The binder covers a mostly helical patch on the thiamine pyrophosphate (TPP) binding domain of a Thorarchaeota archaeon enzyme. Small and nonpolar side chains line the patch, with charged ones around its rim. All structures and binding effects described here are computed, not measured.

Target sequence: MNTTKFGVPGSLLKDHIGDADIPCTDEGEAMAMACGAWLAGKEPSVYMQNSGLGNCVDIITSLYKPYKIPLPKLLLSLRRKPEHHRFMGSITVKLLRLLEYPQGKVTIIEEK

Starting binder: MSEELARAILEKIREKAEEEGDDDEEERERAERAAERLREIRENHDFEDGGKTDRQFLAAFLALLILLFDDDDDDEELEKLKKKLKKR

Modelled complex:
């Protein structure tokens, strides 16, 4: 079994993917540690609330992209209510595109 | 200080790779390849004191070390490295 899950836990994500193998205190740390897991020969997955993607921009552009390390599978939870979360959902999709995050590696889960 | 910790993590990975090499050639080769990738990253990244990006690079390095040698439950050096990373 080569899969390793990193994340800042949420109740909906726990139901979908179980507990994190390595829980992290922020999303940038989770994304960074996933790179180490890939280098160790594991298949990393990262999960976070969609607003956490902004905390990953630095590590993606500074570590993953320059050294051509494959980005991990990413599970994002997305809140639609209250209404201000709808704006964040739109921004999240645009940010994934700007980062050129592989679409086949992203799963978006809507929370009520 | 960030550069010193990155070097210490790399040295620990290489030390553990040599320890594994007598018993499991596949594990040794995997660890050596990982160490070479880490050396490349360390040499091409300018570690500055205390920056958030530097701490995230170190978190990646530490995760690599932990996951390469995950059956070393009593490694005091690994626990010391974890503590240094948590402090800054």

Substitutions are always in the binder, and the residues they contact belong to the target.

## Round 1

Ala34 in helix 2 grazes target Leu39, while Gln56 in helix 3 lies against target Gly28 and Ile59. Are Ala34 to Gly and Gln56 to Tyr predicted to help binding, hinder it, or neither?

Neither, really, so both are dropped. Gly34 still grazes Leu39. Tyr56 adds contacts with target Glu29 and Ala32 and a hydrogen bond to Asp26, but extra contacts need not bring a gain.

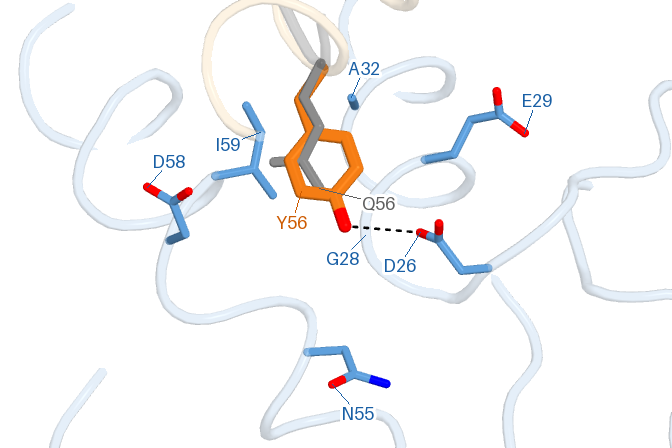
Gln56 (gray) to Tyr (orange), with target residues including Asp26, Gly28 and Ile59 in blue. Only one of the repeated predictions is pictured each time, with dashes for its possible hydrogen bonds; some don't hold up in repeat predictions, and the text doesn't count them.

## Round 2

Leu64 in helix 3 meets target Gly36, Leu39 and Ala40. Does changing Leu64 to Ala, together with Gln56 to Leu, improve predicted binding?

Yes, greatly, and this becomes the best design so far. Leu56 covers target Gly28, Ala32 and Ile59, a nonpolar spot suited to leucine. Ala64 touches only Gly36, while binder Ala34 and Leu38 settle against Leu39. Less bulk may let the helices sit closer, though neither substitution is tested alone.

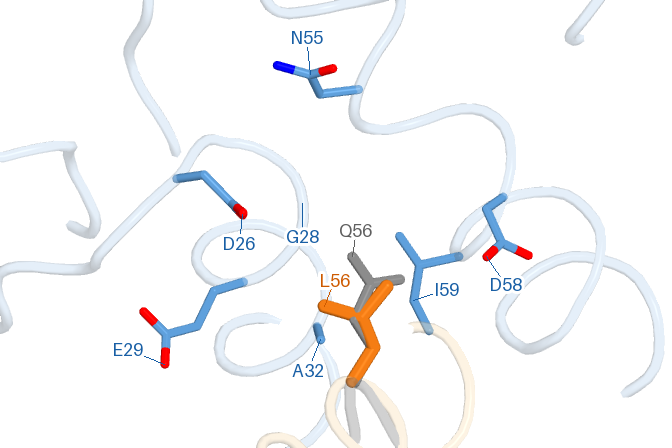
Gln56 to Leu, near target Gly28, Ala32 and Ile59.

## Round 3

Leu38 in helix 2 rests on target Leu39, and Leu56 on Gly28, Ala32 and Ile59. What is the expected effect of Leu38 to Phe with Leu56 to Met?

Binding is expected to diminish sharply. Both keep their contacts, Met56 adds target Glu29, and binder Thr53 loses its packing against Asp58. Ring bulk or methionine's flexibility may be costly, but the contacts leave the cause unclear.

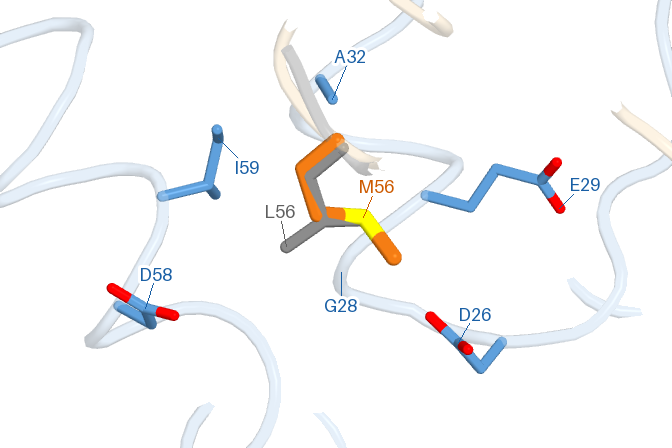
Leu56 to Met, near target Gly28, Glu29, Ala32 and Ile59.

## Round 4

Arg37 in helix 2 touches target Leu39 and hydrogen-bonds to the Tyr67 backbone. Binder Leu67, in helix 3, meets target Ala37 and Lys42. Do Arg37 to Glu and Leu67 to Phe raise, lower or preserve predicted binding?

They preserve it and are not kept. Glu37 loses the hydrogen bond, while Phe67 also reaches target Thr4, Phe6 and Ile22. A loss and a gain may cancel.

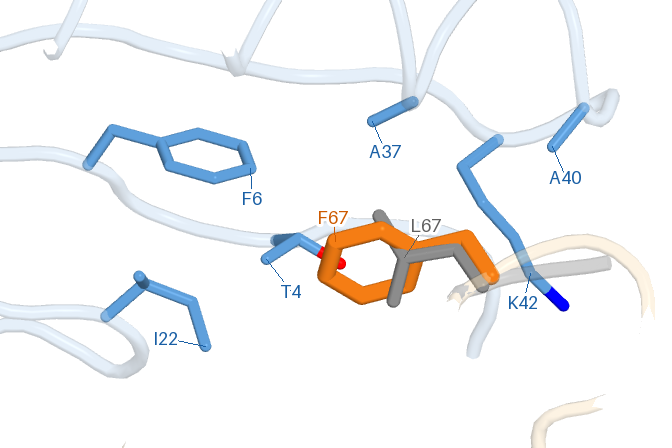
Leu67 to Phe, near target Thr4, Phe6 and Ile22.

## Round 5

Ala60 in helix 3 lightly touches target Ala32, Met33, Cys35, Gly36 and Leu63, and binder Leu67 lies on Ala37 and Lys42. Would Ala60 to Tyr with Leu67 to Asp be a predicted help or hindrance?

A severe hindrance. The binder can no longer be placed with confidence. Tyrosine probably overfills a tight space, and aspartate may put charge on a largely nonpolar surface.

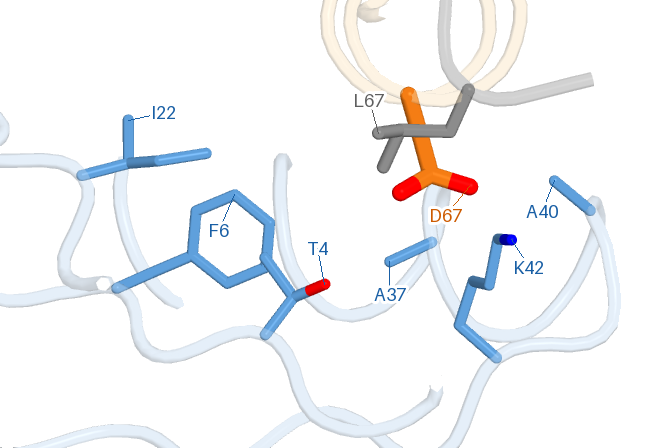
Leu67 to Asp, with target Phe6, Ala37 and Lys42.

## Round 6

Glu40 in helix 2 brushes target Tyr67, and Phe57 in helix 3 covers target Ile59, Ser62 and Leu63. Do Glu40 to Gln and Phe57 to Glu improve modelled binding?

No, they make it much worse. Gln40 still brushes Tyr67, but Glu57 holds no stable contact. Losing the ring's hydrophobic cover is the likelier cause.

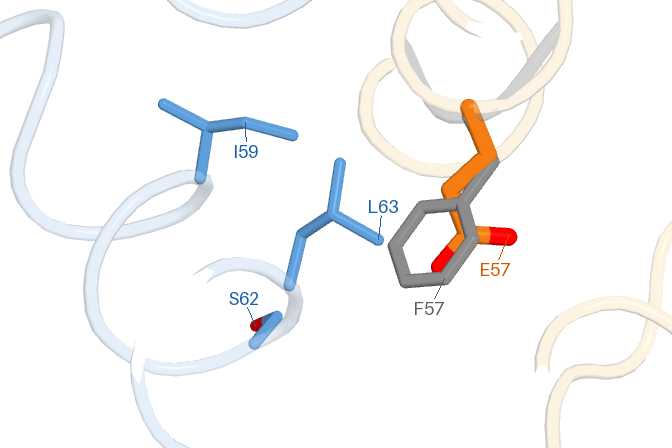
Phe57 to Glu, beside target Ile59, Ser62 and Leu63.

## Round 7

Leu38 contacts target Leu39, and Glu40 only skims target Tyr67. What should we expect from Leu38 to Ile with Glu40 to Tyr?

Essentially no effect on predicted binding, so neither stays. Ile38 keeps Leu39, and Tyr40 leans on Tyr67. The hydrogen bond to Tyr67's backbone passes from binder Arg37 to Asn44, suggesting an even trade.

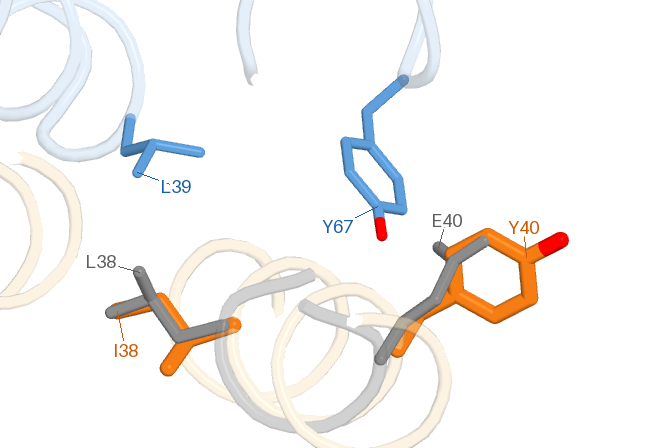
Leu38 to Ile and Glu40 to Tyr, beside target Leu39 and Tyr67.

## Round 8

Leu68 in helix 3 sits on target Ala40, with binder Glu40 at the edge of Tyr67. Do Glu40 to Leu and Leu68 to Glu raise, lower or preserve computed binding?

They lower it steeply. Leu40 only grazes Tyr67, Glu68 hardly reaches Ala40, and binder Arg37 loses its hydrogen bond. A carboxylate is probably a poor partner for alanine's methyl group.

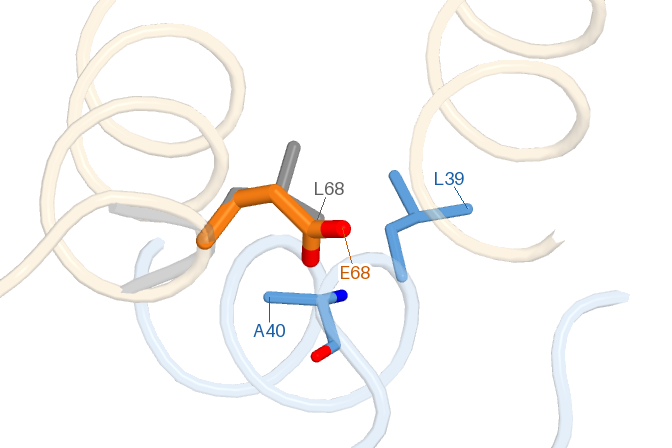
Leu68 to Glu, near target Leu39 and Ala40.

## Round 9

Leu56 covers target Gly28, Ala32 and Ile59, and Ala60 sits near Cys35 and Gly36. What is the predicted verdict on Leu56 to Arg with Ala60 to Asn?

A major hindrance, with no reliable binding arrangement. Both bring larger, polar groups into the nonpolar centre, where they probably fit badly.

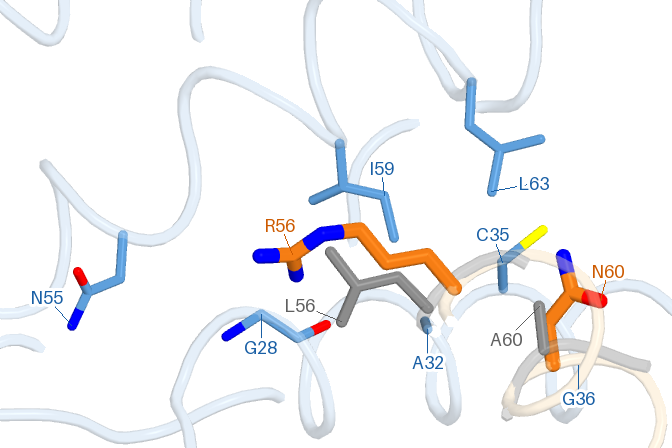
Leu56 to Arg and Ala60 to Asn, with target Ala32, Gly36 and Ile59.

## Round 10

Arg37 engages target Leu39 and Tyr67, and Ala64 touches Gly36. Does Arg37 to Leu with Ala64 to Leu improve predicted binding?

No, it becomes far worse. Leu37 exchanges the hydrogen bond for contact with target Ile69. Leu64 regains Leu39 and Ala40, while binder Leu38 loses Leu39. That reverses part of round 2, suggesting that bulk at 64 holds helix 2 away, though Leu37 may contribute.

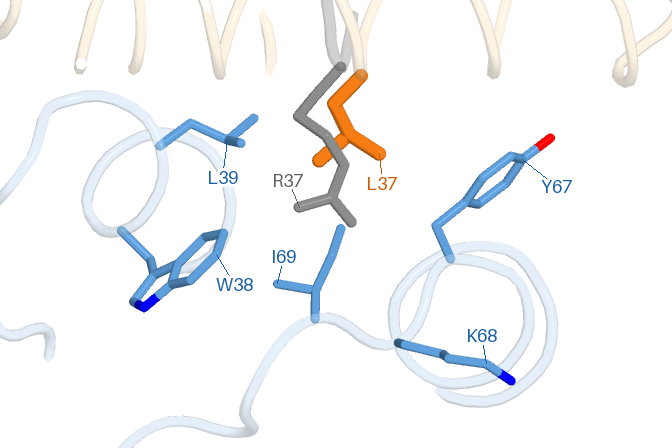
Arg37 to Leu, near target Leu39, Tyr67 and Ile69.

## Round 11

In the binder's loops, His45 grazes target Tyr67 and Asp70 has no lasting partner. What is the expected effect of His45 to Met with Asp70 to Glu?

Binding is expected to strengthen, making this the best design so far. Met45 makes no consistent contact, but Glu70 forms a salt bridge with target Lys42, plausibly through its longer reach. Binder Arg55 also gains a bridge to Asp26. Neither substitution can be credited alone.

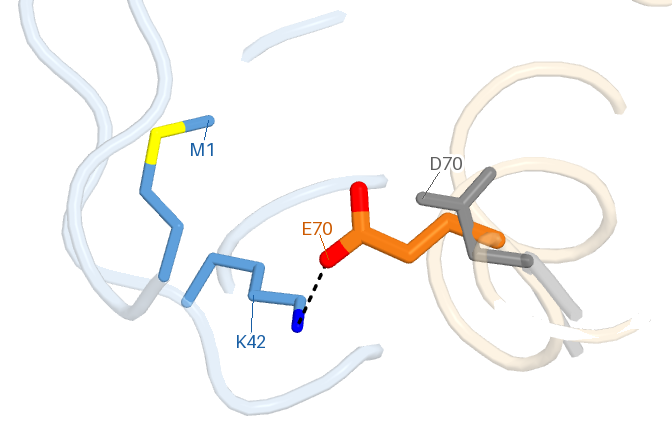
Asp70 to Glu, near target Met1 and Lys42.

## Round 12

Ala59 in helix 3 touches target Met33, and binder Leu67 meets Thr4, Ala37 and Lys42. Do Ala59 to Arg and Leu67 to Phe raise, lower or preserve predicted binding?

They lower it. Phe67 again reaches target Phe6 and Ile22. Arg59 pairs with target Glu29, but binder Arg55 loses Asp26 and Arg88 loses its hydrogen bond to Pro23. Another arginine may crowd this acidic rim.

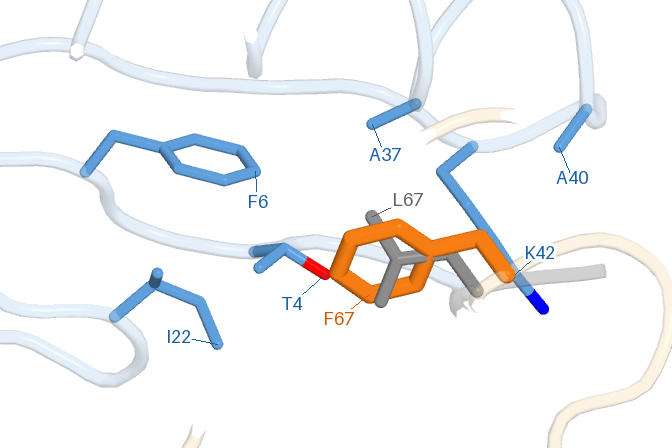
Leu67 to Phe, among target Phe6, Ile22 and Ala37.

## Round 13

Thr53 in helix 3 hydrogen-bonds to target Asp58, and Lys86 in helix 4 skims Asp21 and Pro23. Are Thr53 to Leu and Lys86 to Ala predicted to help or hinder?

They hinder. Leu53 touches Asp58 and Ser62 but cannot replace the hydroxyl's bond. Ala86 loses contact, and binder Arg88 releases Pro23. Lost polar interactions may explain the decline.

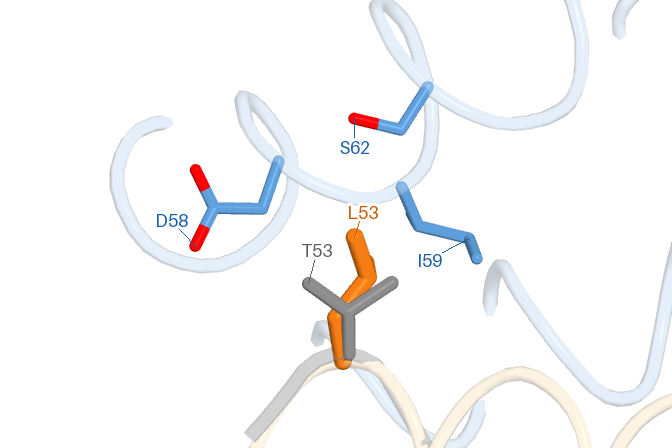
Thr53 to Leu, beside target Asp58 and Ser62.

## Round 14

Loop residue Lys52 brushes target Asp58, and Arg55 in helix 3 forms salt bridges with Asp26 and Glu29. Do Lys52 to Gly and Arg55 to Tyr improve predicted binding?

No, they are roughly neutral and are dropped. Gly52 loses contact and Tyr55 only grazes the two acids, so these bridges appear dispensable.

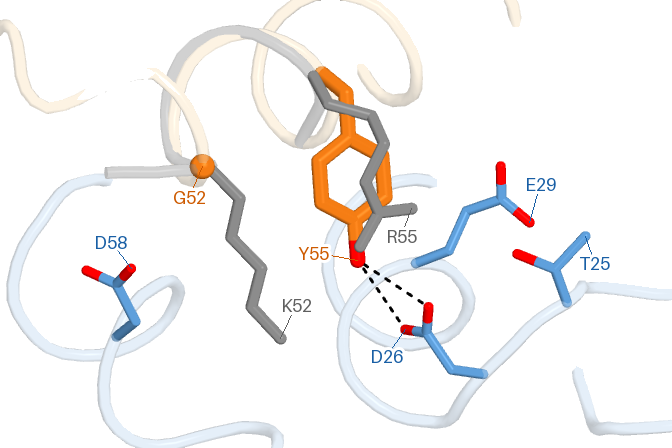
Lys52 to Gly and Arg55 to Tyr, near target Asp26, Glu29 and Asp58.

## Round 15

Arg55 pairs with target Asp26 and Glu29, while Ile66 in helix 3 has no regular target contact. What effect is expected from Arg55 to Lys with Ile66 to Glu?

A large drop in predicted binding. Neither new residue holds the target, and binder Ala59, Leu67 and Arg88 each lose a contact. Since round 14 tolerates losing the bridges, Glu66 may be disturbing the binder's own packing.

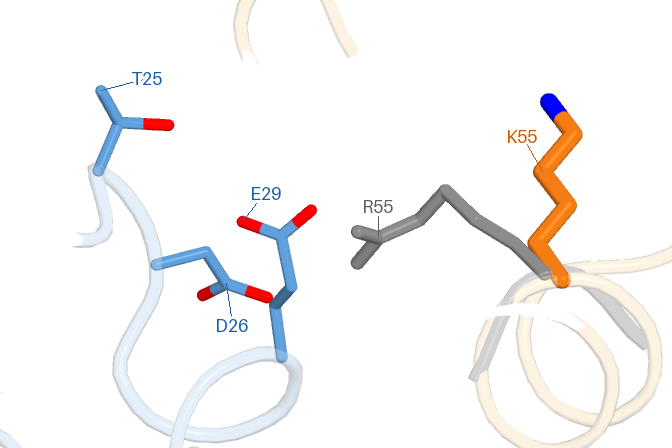
Arg55 to Lys, near target Asp26 and Glu29.

## Round 16

Ile41 in helix 2 rests against target Leu63 and Tyr67. The terminal Arg88 bonds to the Pro23 backbone and pairs with Glu29. Do Ile41 to Val and Arg88 to Leu raise, lower or preserve modelled binding?

They lower it greatly. The binder shifts, Val41 moves to target Trp38 and Leu39, and Leu88 loses contact. Binder Arg37 leaves Leu39 and Tyr67. Either substitution could have removed an anchor.

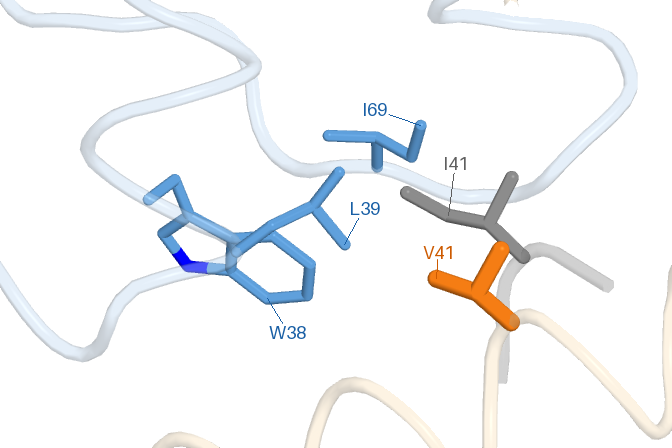
Ile41 to Val near target Trp38 and Leu39, with the old binder overlaid on the new pose.

## Round 17

Ile41 contacts target Leu63 and Tyr67, and Lys86 lies near Asp21 and Pro23. Is Ile41 to Val with Lys86 to Arg a predicted help or hindrance?

A large hindrance. Arg86 finds no stable partner, and the binder shifts much as before, placing Val41 on target Trp38, Leu39 and Ile69. The shared substitution suggests that isoleucine's extra carbon helps position helix 2.

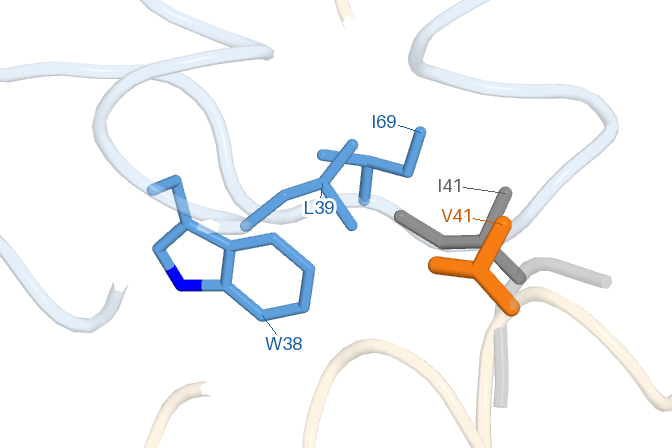
Ile41 to Val near target Trp38, Leu39 and Ile69, with the old binder overlaid on the shifted pose.

## What this target wants

The best design overall comes from round 11 and carries Gln56 to Leu, Leu64 to Ala, His45 to Met and Asp70 to Glu. It is predicted to bind far better than the start, with a confidently modelled interface.

Final binder: MSEELARAILEKIREKAEEEGDDDEEERERAERAAERLREIRENMDFEDGGKTDRLFLAAFLAALILLFEDDDDDEELEKLKKKLKKR

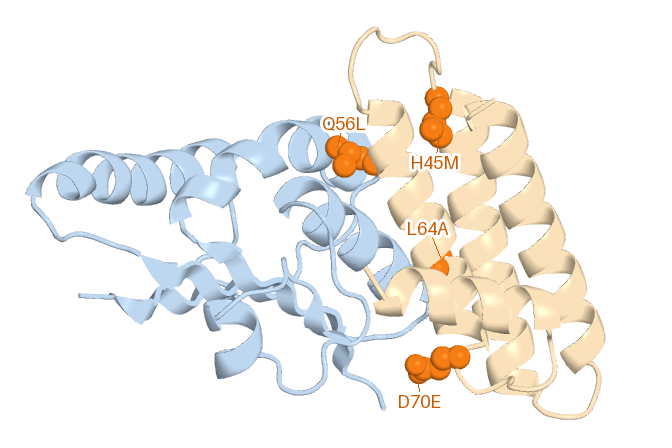
The final complex, with the target pale blue, the binder pale orange and changed side chains as orange spheres.

The predictions favor a closely fitted nonpolar centre, although paired substitutions make each preference an inference. Binder Leu56, Phe57 and Ile41 cover the stretch around target Ile59, Leu63 and Tyr67. Small alanines at binder positions 60 and 64 face target Gly36, while binder Leu67 and Leu68 cover Ala37 and Ala40.

At the rim, they favor binder Thr53 bonding to target Asp58 and Glu70 reaching Lys42, with more freedom at binder positions 40 and 55. They disfavor charge at binder positions 56, 57 and 66 to 68, bulk at 60 and 64, and shortening Ile41.